Mutating a minibinder against a bacterial rhodanese domain-containing protein

Target, a bacterial rhodanese domain-containing protein: MIMHARTEEPMAMQLRDKLKQAKELVPSIAPLDAVSRLGRDDVVFVDVRDLHELTKDGTIPGSVHVSRGALEFAIDPKSPAHKKPLSREVTFIVFCASGMRSLLAGQTMLEMGVKNVMSLEGGYTGWRKEGGPSTTASV

Starting binder: MLSREEKEKAFERIKKIAGVAGDDPEARKEFLENSRGFLERYLAKRFGMDPEEAERLMEEVKEEVERQ

The predicted pose of the binder on its target:
């Protein structure tokens, strides 16, 4: 007997289920472990928040901004919206405000062939609560 | 108490982290001051430093950056 597949909508997933799946695939990294990766050539921090969040609250120094809604277009090298840093052979530490969007973003990145992706645990909010550095988004 | 080798690793790690502020020594110094508490807790967690060791190491890195 198939547990959930017996409903008329067997493939509908709740957010909780999507996050659980993403957590199984995308490793998390805590702020105090992630800080050692700042300034490294083999690590790129990726801020997937909306632009408004960066202009309001700042971002992690050295990060690349790609909103979650633009992510797939930024990853694909054949897209006119491609962002070259995302094709590098490095580790990506993806973050959003609380860590949920970045888990889903990290899963999408893995599905599209990015090999080394981690999600910042607790997101930018957790990073700032720990006293993590911030820079103002430039004009 | 950390060995000399471990203290040297921690020193170079903090110096490398400060590099995210760019090449300007004043910017690196400011970054270290603004992130001091966070980096001291990082040192405690990663290297097992007690608060006094972490504070001393942070001062040593700041002095090194100033000499540049």
């Amino acid at each position: 007997m198939i547990m959930h597949a017996r409903t008329e909508e067997p493939m509908a997933m709740q957010l909780r289920d999507k996050l659980k799946q993403a957590k199984e695939l995308v490793p998390s990294i805590a702020p105090l472990d992630a800080v050692s990766r700042l300034g490294r050539d083999d690590v790129v921090f990726v801020d997937v928040r909306d632009l408004h969040e960066l202009t309001k609250d700042g971002t992690i120094p050295g990060s690349v901004h790609v909103s979650r809604g633009a992510l797939e277009f930024a990853i694909d090298p054949k897209s006119p919206a491609h962002k070259k840093p995302l094709s590098r052979e490095v580790t990506f530490i993806v973050f959003c405000a609380s860590g949920m969007r970045s888990l889903l973003a990290g899963q999408t990145m893995l599905e599209m062939g990015v090999k080394n992706v981690m999600s910042l645990e607790g997101g930018y909010t957790g990073w700032r609560k720990e006293g993590g550095p911030s820079t103002t988004a430039s004009v | 108490m950390l060995s000399r080798e471990e203290k040297e690793k921690a020193f170079e790690r903090i110096k490398k982290i400060a590099g995210v502020a760019g090449d300007d020594p004043e910017a690196r110094k400011e970054f270290l001051e603004n992130s001091r508490g966070f980096l001291e807790r990082y040192l405690a967690k990663r290297f097992g430093m007690d608060p006094e060791e972490a504070e001393r190491l942070m001062e040593e890195v700041k002095e090194e950056v100033e000499r540049q």

All structures and effects described here are computed predictions that have not been verified by measurement.

1. The binder's Phe38, on helix 2, rests against target Pro31, Leu32, Val35, Trp127 and Glu130 through Pro133. Should p.Phe38Leu be avoided? Prediction: Yes, modelled binding drops, and the starting design remains the parent for the next round. Leucine reaches only Leu32, Val35, Glu130 and Gly131 on the target, and binder Ile17 loses target Val35. In this pose, leucine probably covers the patch less well than the ring does.

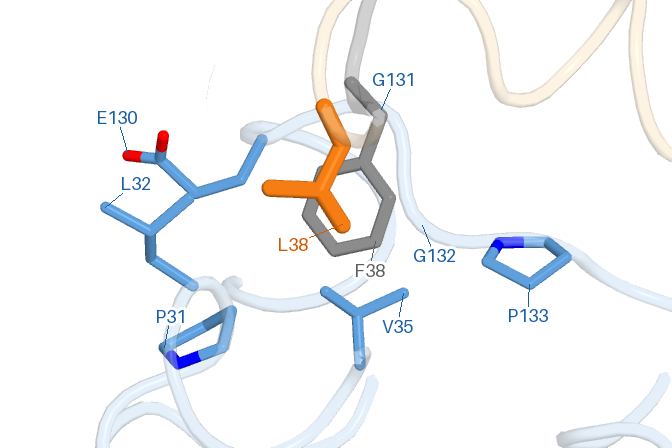
The p.Phe38Leu site, with the old side chain gray, the new one orange, and target residues including Pro31, Leu32, Val35 and Pro133 blue. In every panel, a dashed line is a polar contact in that particular model; a bond that most other predictions lack is treated as absent in the text.

2. Binder Val20, on helix 1, touches target Gly39 and Pro61, while binder Phe31, on helix 2, joins Phe38 against target Pro133. How is binding affected by p.Val20Leu, p.Phe31Leu and p.Phe38Tyr together? Prediction: Negatively, in the model, so the parent stays. The variant has no reliable placement on the target, and the loss cannot be assigned to any one mutation.

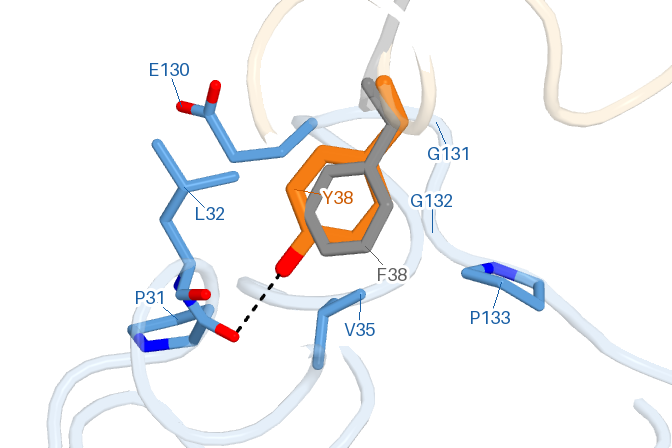
The p.Phe38Tyr mutation beside target Pro31, Leu32, Val35 and Glu130 through Pro133.

3. Binder Tyr42, on helix 2, lies against Leu32, Val35 and Ser36 of a target helix. Statement: p.Tyr42Phe would impair recognition of the target. True? Prediction: Not true; recognition is expected to improve, and this variant becomes the parent. Phenylalanine keeps the same partners, and binder Lys16 gains contact with target Gly39. This largely nonpolar spot may prefer a ring without a hydroxyl, which is costly to remove from water.

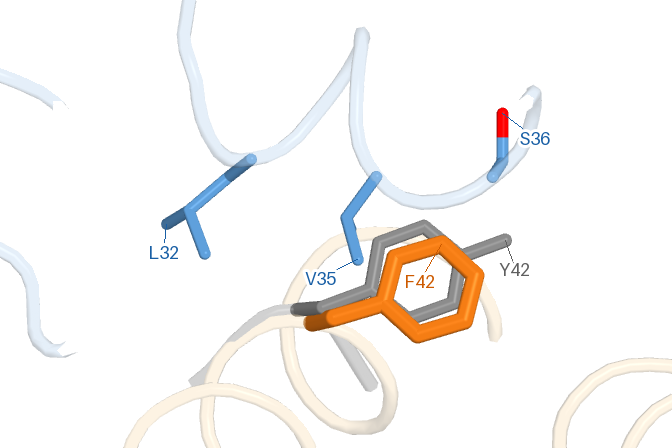
The p.Tyr42Phe mutation with target Leu32, Val35 and Ser36.

4. Binder Arg41, on helix 2, touches target Leu32, forms a salt bridge with target Glu130 and hydrogen-bonds to that residue's backbone. Should p.Arg41Leu be avoided? Prediction: Yes, computed binding drops sharply, and the mutation is discarded. Leucine retains only the contact with target Leu32. Its side chain has neither a charge nor a hydrogen-bond donor, which probably accounts for the loss.

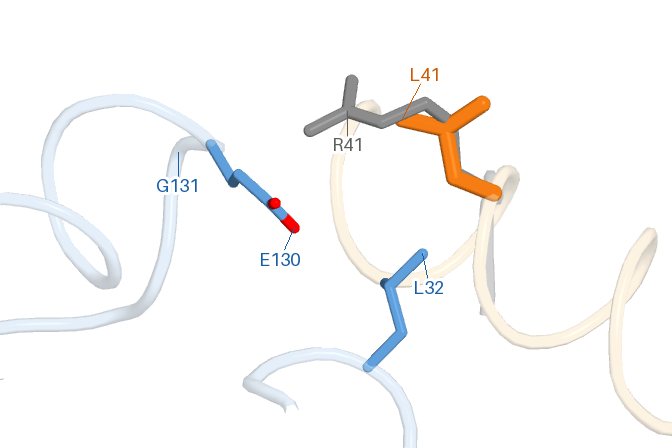
The p.Arg41Leu mutation with target Leu32, Glu130 and Gly131.

5. On binder helix 2, Phe38 covers its broad patch, Leu39 grazes target Val35, and Phe42 meets target Leu32, Val35 and Ser36. How is binding affected by p.Phe38Ser, p.Leu39Phe and p.Phe42Arg? Prediction: Very negatively, according to the model, and the parent is kept. No trustworthy bound arrangement emerges. Putting a charge against nonpolar target residues at binder position 42 is a plausible cause, though this round does not isolate it.

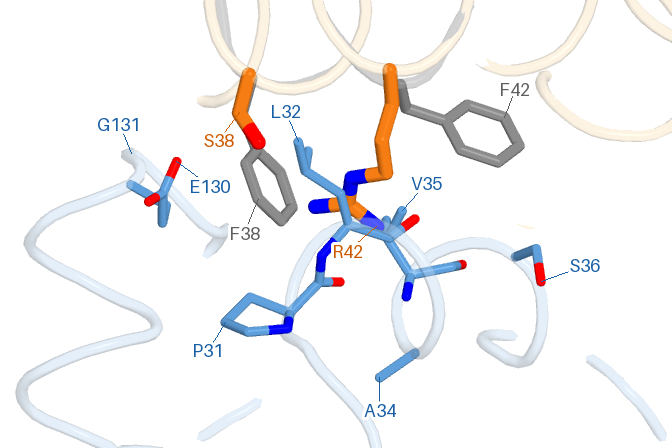
The p.Phe38Ser and p.Phe42Arg mutations, overlaid on the parent's pose, near target Leu32, Val35, Ser36 and Glu130.

6. Binder Ile17, on helix 1, sits against target Val35 and Leu38. Statement: p.Ile17Trp would impair recognition of the target. True? Prediction: True, recognition is expected to suffer badly, so isoleucine stays. The model cannot place the variant with any certainty. The bulky indole may simply not fit the space that isoleucine occupies.

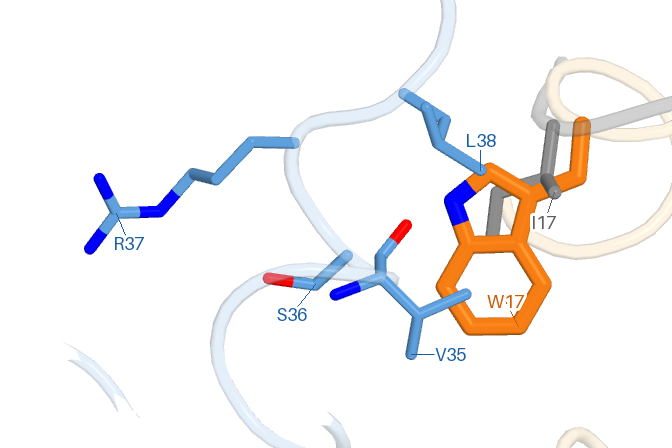
The p.Ile17Trp mutation, overlaid on the parent's pose, beside target Val35 through Leu38.

7. Binder Phe31 leans on Pro133 in a target loop. Should p.Phe31Leu be avoided? Prediction: No, it greatly boosts modelled binding and is carried forward. Leucine still meets target Pro133, and binder Ser35 now joins it there. Meanwhile, binder Arg41 loses its salt bridge to target Glu130, and binder Phe42 loses target Leu32. The smaller side chain may let helix 2 settle against the loop, although the contacts alone do not explain so large a gain.

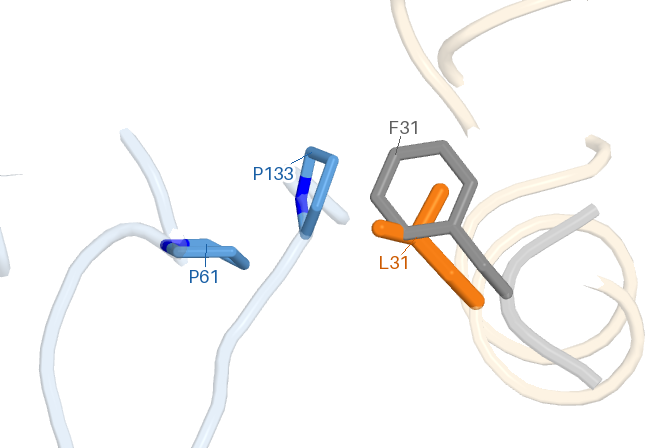
The p.Phe31Leu mutation with target Pro61 and Pro133.

8. In the new parent, binder Val20 contacts the target loop residues Leu38 and Pro61. How is binding affected by p.Val20Ala? Prediction: It isn't, really; computed binding is about the same, and the parent keeps valine. Alanine reaches both partners, suggesting that a methyl group is enough here.

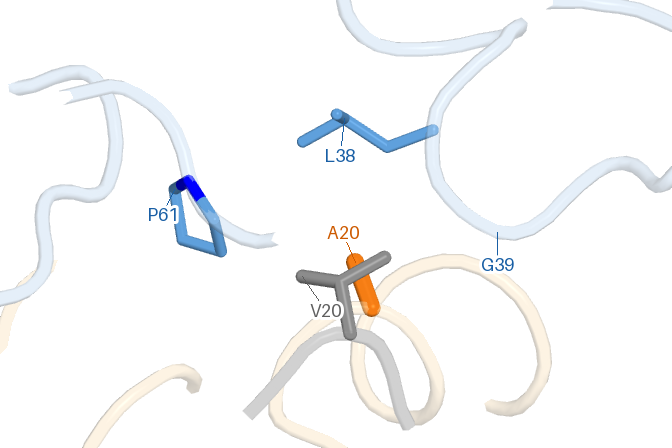
The p.Val20Ala mutation with target Leu38, Gly39 and Pro61.

9. Binder Arg13, on helix 1, hydrogen-bonds to the backbone of target Ser36 and Leu38, close to the like charge of target Arg40. Binder Val20 touches target Leu38 and Pro61, and binder Ser35 touches target Pro133. Statement: combining p.Arg13Gln, p.Val20Glu and p.Ser35Asp would impair recognition. True? Prediction: True, modelled recognition is severely impaired, and none is kept. The bound position is uncertain. Carboxylates beside nonpolar loop residues could be costly, but their effect cannot be separated from that of losing the arginine.

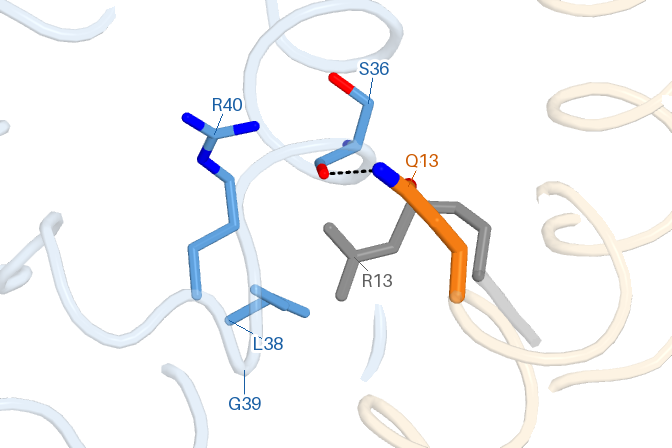
The p.Arg13Gln mutation with target Ser36, Leu38, Gly39 and Arg40.

10. Binder Arg46, on helix 2, hydrogen-bonds to target Ser36. Should p.Arg46Asn be avoided? Prediction: Yes, binding is expected to drop, so arginine stays. Asparagine loses the hydrogen bond and only brushes target Leu32. Although polar, it is probably too short to span the same gap.

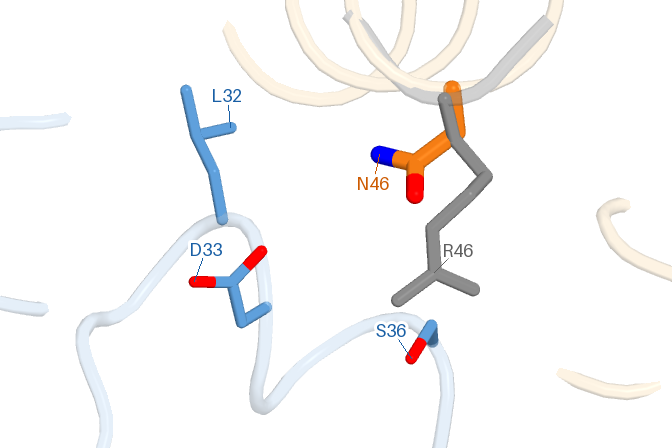
The p.Arg46Asn mutation with target Leu32, Asp33 and Ser36.

11. Binder Val20 still rests on target Leu38 and Pro61. How is binding affected by p.Val20Met? Prediction: Negatively, as modelled, and the parent is unchanged. Methionine adds target Gly39 to those partners, but binder Arg13 loses its bond to the backbone of target Ser36 and moves away from target Arg40. Binder Ile17 trades target Val35 for Pro133. The longer side chain seems to gain its extra contact by displacing its neighbours.

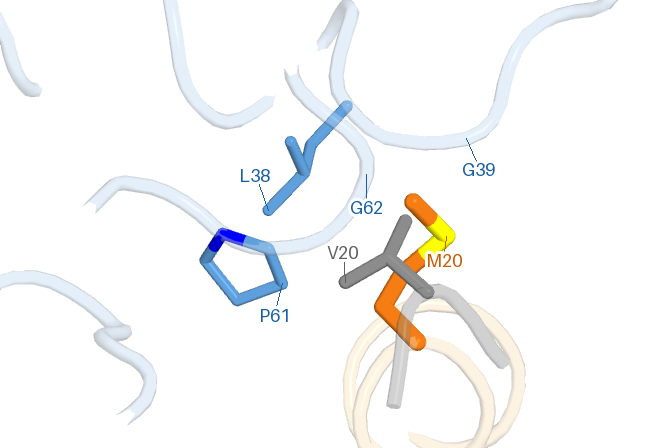
The p.Val20Met mutation with target Leu38, Gly39, Pro61 and Gly62.

12. Binder Lys16, on helix 1, only skims target Leu38 and Gly39. Binder Val20 meets target Leu38 and Pro61, and binder Phe38 covers the patch around target Val35 and Trp127. Statement: p.Lys16Gln, p.Val20Ala and p.Phe38Gly together would impair recognition. True? Prediction: Not true; computed recognition improves, and all three enter the parent. The binder shifts, and its Gln16 hydrogen-bonds to the backbone of target Ser36 and Leu38, as binder Arg13 previously did, while touching target Gly39 and Arg40. Binder Ala20 keeps valine's partners, and binder Gly38 makes little contact. Along helix 2, Leu39 gains target Pro133, Arg41 bonds to the backbone of target Arg128, and Phe42 regains target Leu32. These gains may outweigh the missing ring, but no single mutation can take the credit.

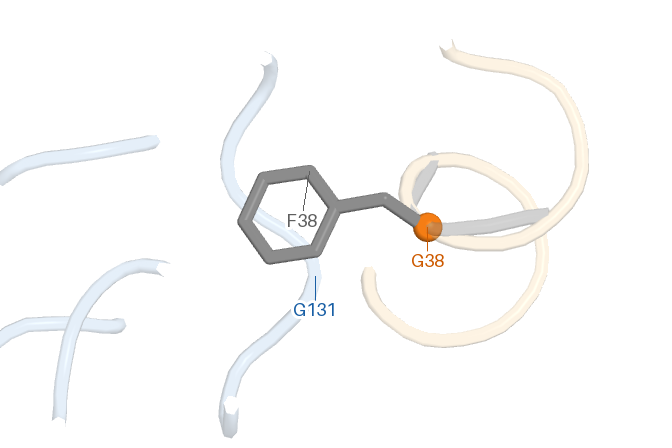
The p.Phe38Gly mutation near target Gly131, with the earlier binder overlaid on the variant's pose.

13. Binder Gly38 now lies just within reach of target Glu130 and Gly131. Should p.Gly38Ala be avoided? Prediction: Not necessarily; it is neutral in the model, and glycine stays. Alanine and binder Phe42 both come to rest on target Gly131. Alanine generally suits helices better than glycine, but neither that nor the added contact appears to matter much here.

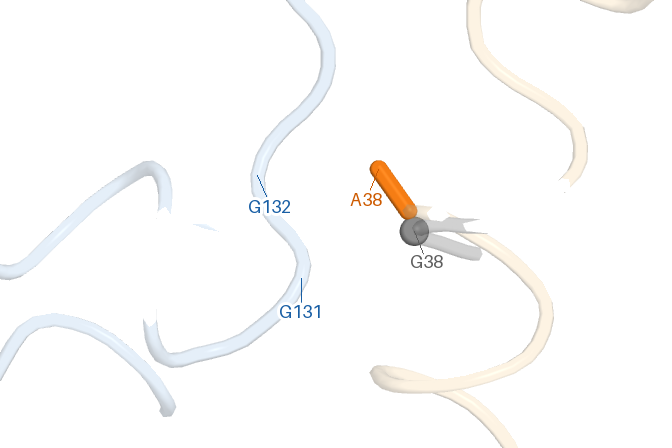
The p.Gly38Ala mutation with target Gly131 and Gly132.

14. Binder Arg13 hydrogen-bonds to target Ser36, binder Gln16 to the backbone of target Ser36 and Leu38, and binder Arg41 to that of target Arg128. How is binding affected by p.Arg13Lys, p.Gln16Thr and p.Arg41Glu? Prediction: Very negatively, as computed, so the parent stands. On the binder, Lys13 bonds to the backbone of target Val35 and Ser36, but Thr16 merely touches target Gly39, and Glu41 finds no stable partner. The hydrogen bonds lost at positions 16 and 41 are likely contributors, in unknown proportions.

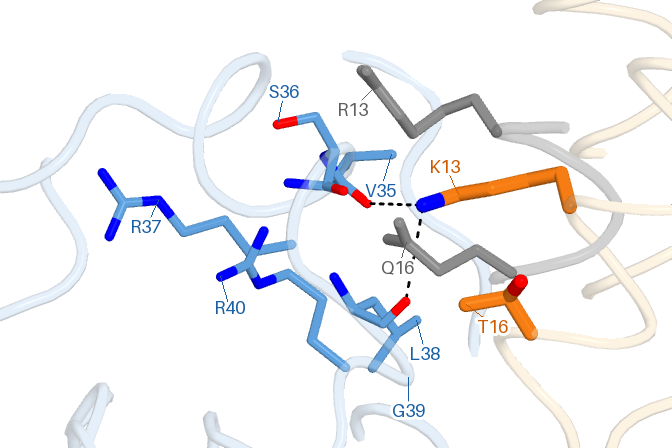
The p.Gln16Thr and p.Arg13Lys mutations along target Val35 through Arg40.

15. Binder Leu31 now nestles against target Pro61 and Pro133. Statement: p.Leu31Gln would impair recognition of the target. True? Prediction: True, recognition is expected to fall steeply, and leucine is retained. The model yields no dependable complex. Since glutamine is similar in size, the likely problem is its polar amide facing nonpolar proline rings.

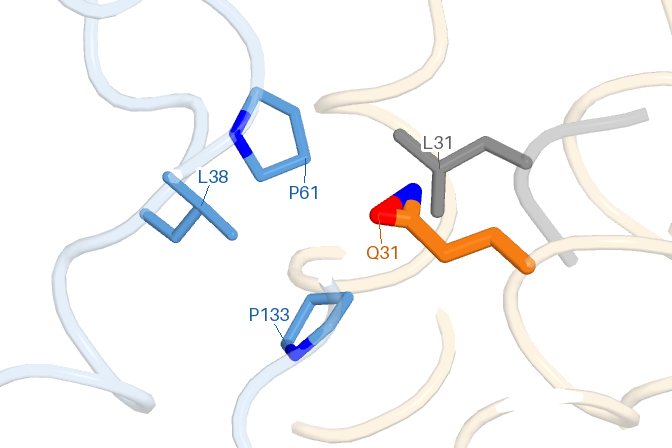
The p.Leu31Gln mutation with target Leu38, Pro61 and Pro133.

16. Binder Gln16 bonds to the target backbone, binder Ala20 touches target Leu38 and Pro61, and binder Arg46 now forms a salt bridge with target Asp33. Should the combination of p.Gln16Asn, p.Ala20Ser and p.Arg46Tyr be avoided? Prediction: Yes, modelled binding drops heavily, and the parent remains. With no credible pose to inspect, a shorter amide, a hydroxyl at a nonpolar site and a missing positive charge are all possible causes.

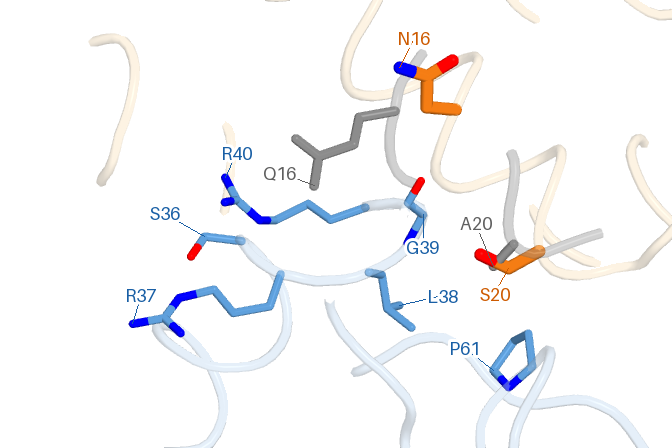
The p.Ala20Ser and p.Gln16Asn mutations with target Ser36 through Arg40 and Pro61.

17. Binder Gln16, Ile17 and Ala20 all meet the target at or around its Leu38. How is binding affected by p.Gln16Gly, p.Ile17Trp and p.Ala20Gly? Prediction: Very negatively, in the model, and the mutations are dropped. Where this variant would sit is unclear. Tryptophan was already damaging alone in round 6, and the glycines may add to the harm by removing contacts and loosening helix 1.

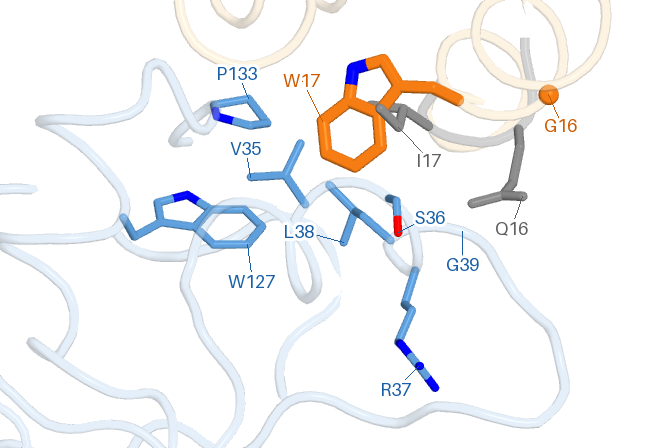
The p.Ile17Trp and p.Gln16Gly mutations with target Val35 through Gly39, Trp127 and Pro133.

The best design overall is the parent from round 12, carrying p.Lys16Gln, p.Val20Ala, p.Phe31Leu, p.Phe38Gly and p.Tyr42Phe. It is predicted to bind far better than the starting design, and its interface is modelled with confidence.

Final binder: MLSREEKEKAFERIKQIAGAAGDDPEARKELLENSRGGLERFLAKRFGMDPEEAERLMEEVKEEVERQ

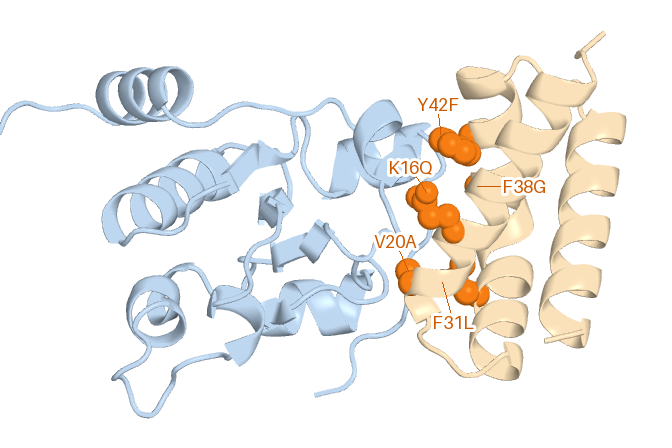
The whole final complex, with the target pale blue, the binder pale orange and side chains that differ from the start as orange spheres.

For this target, the predictions favor nonpolar contacts of carefully matched size. On the binder, that means leucine at 31 against target Pro61 and Pro133, phenylalanine at 42 against target Leu32, Val35 and Ser36, and isoleucine at 17 with alanine or valine at 20 beside target Leu38. Binder Ser35 and Leu39 complete the cover over target Pro133. Binder position 38 depends on context: phenylalanine beats leucine in the starting pose, while glycine or alanine serves in the shifted one.

Around these contacts, the predictions favor polar side chains long enough to reach their partners. Binder Arg13 and Gln16 hydrogen-bond around target Ser36, binder Arg41 reaches the backbone of target Arg128, and binder Lys45 and Arg46 pair with target Glu130 and Asp33, respectively. Single mutations argue against tryptophan at 17, methionine at 20, glutamine at 31, leucine at 41 and asparagine at 46. Acidic residues at 20, 35 or 41, arginine at 42 and shorter replacements for Gln16 also look unfavorable, though that evidence comes only from combined mutations.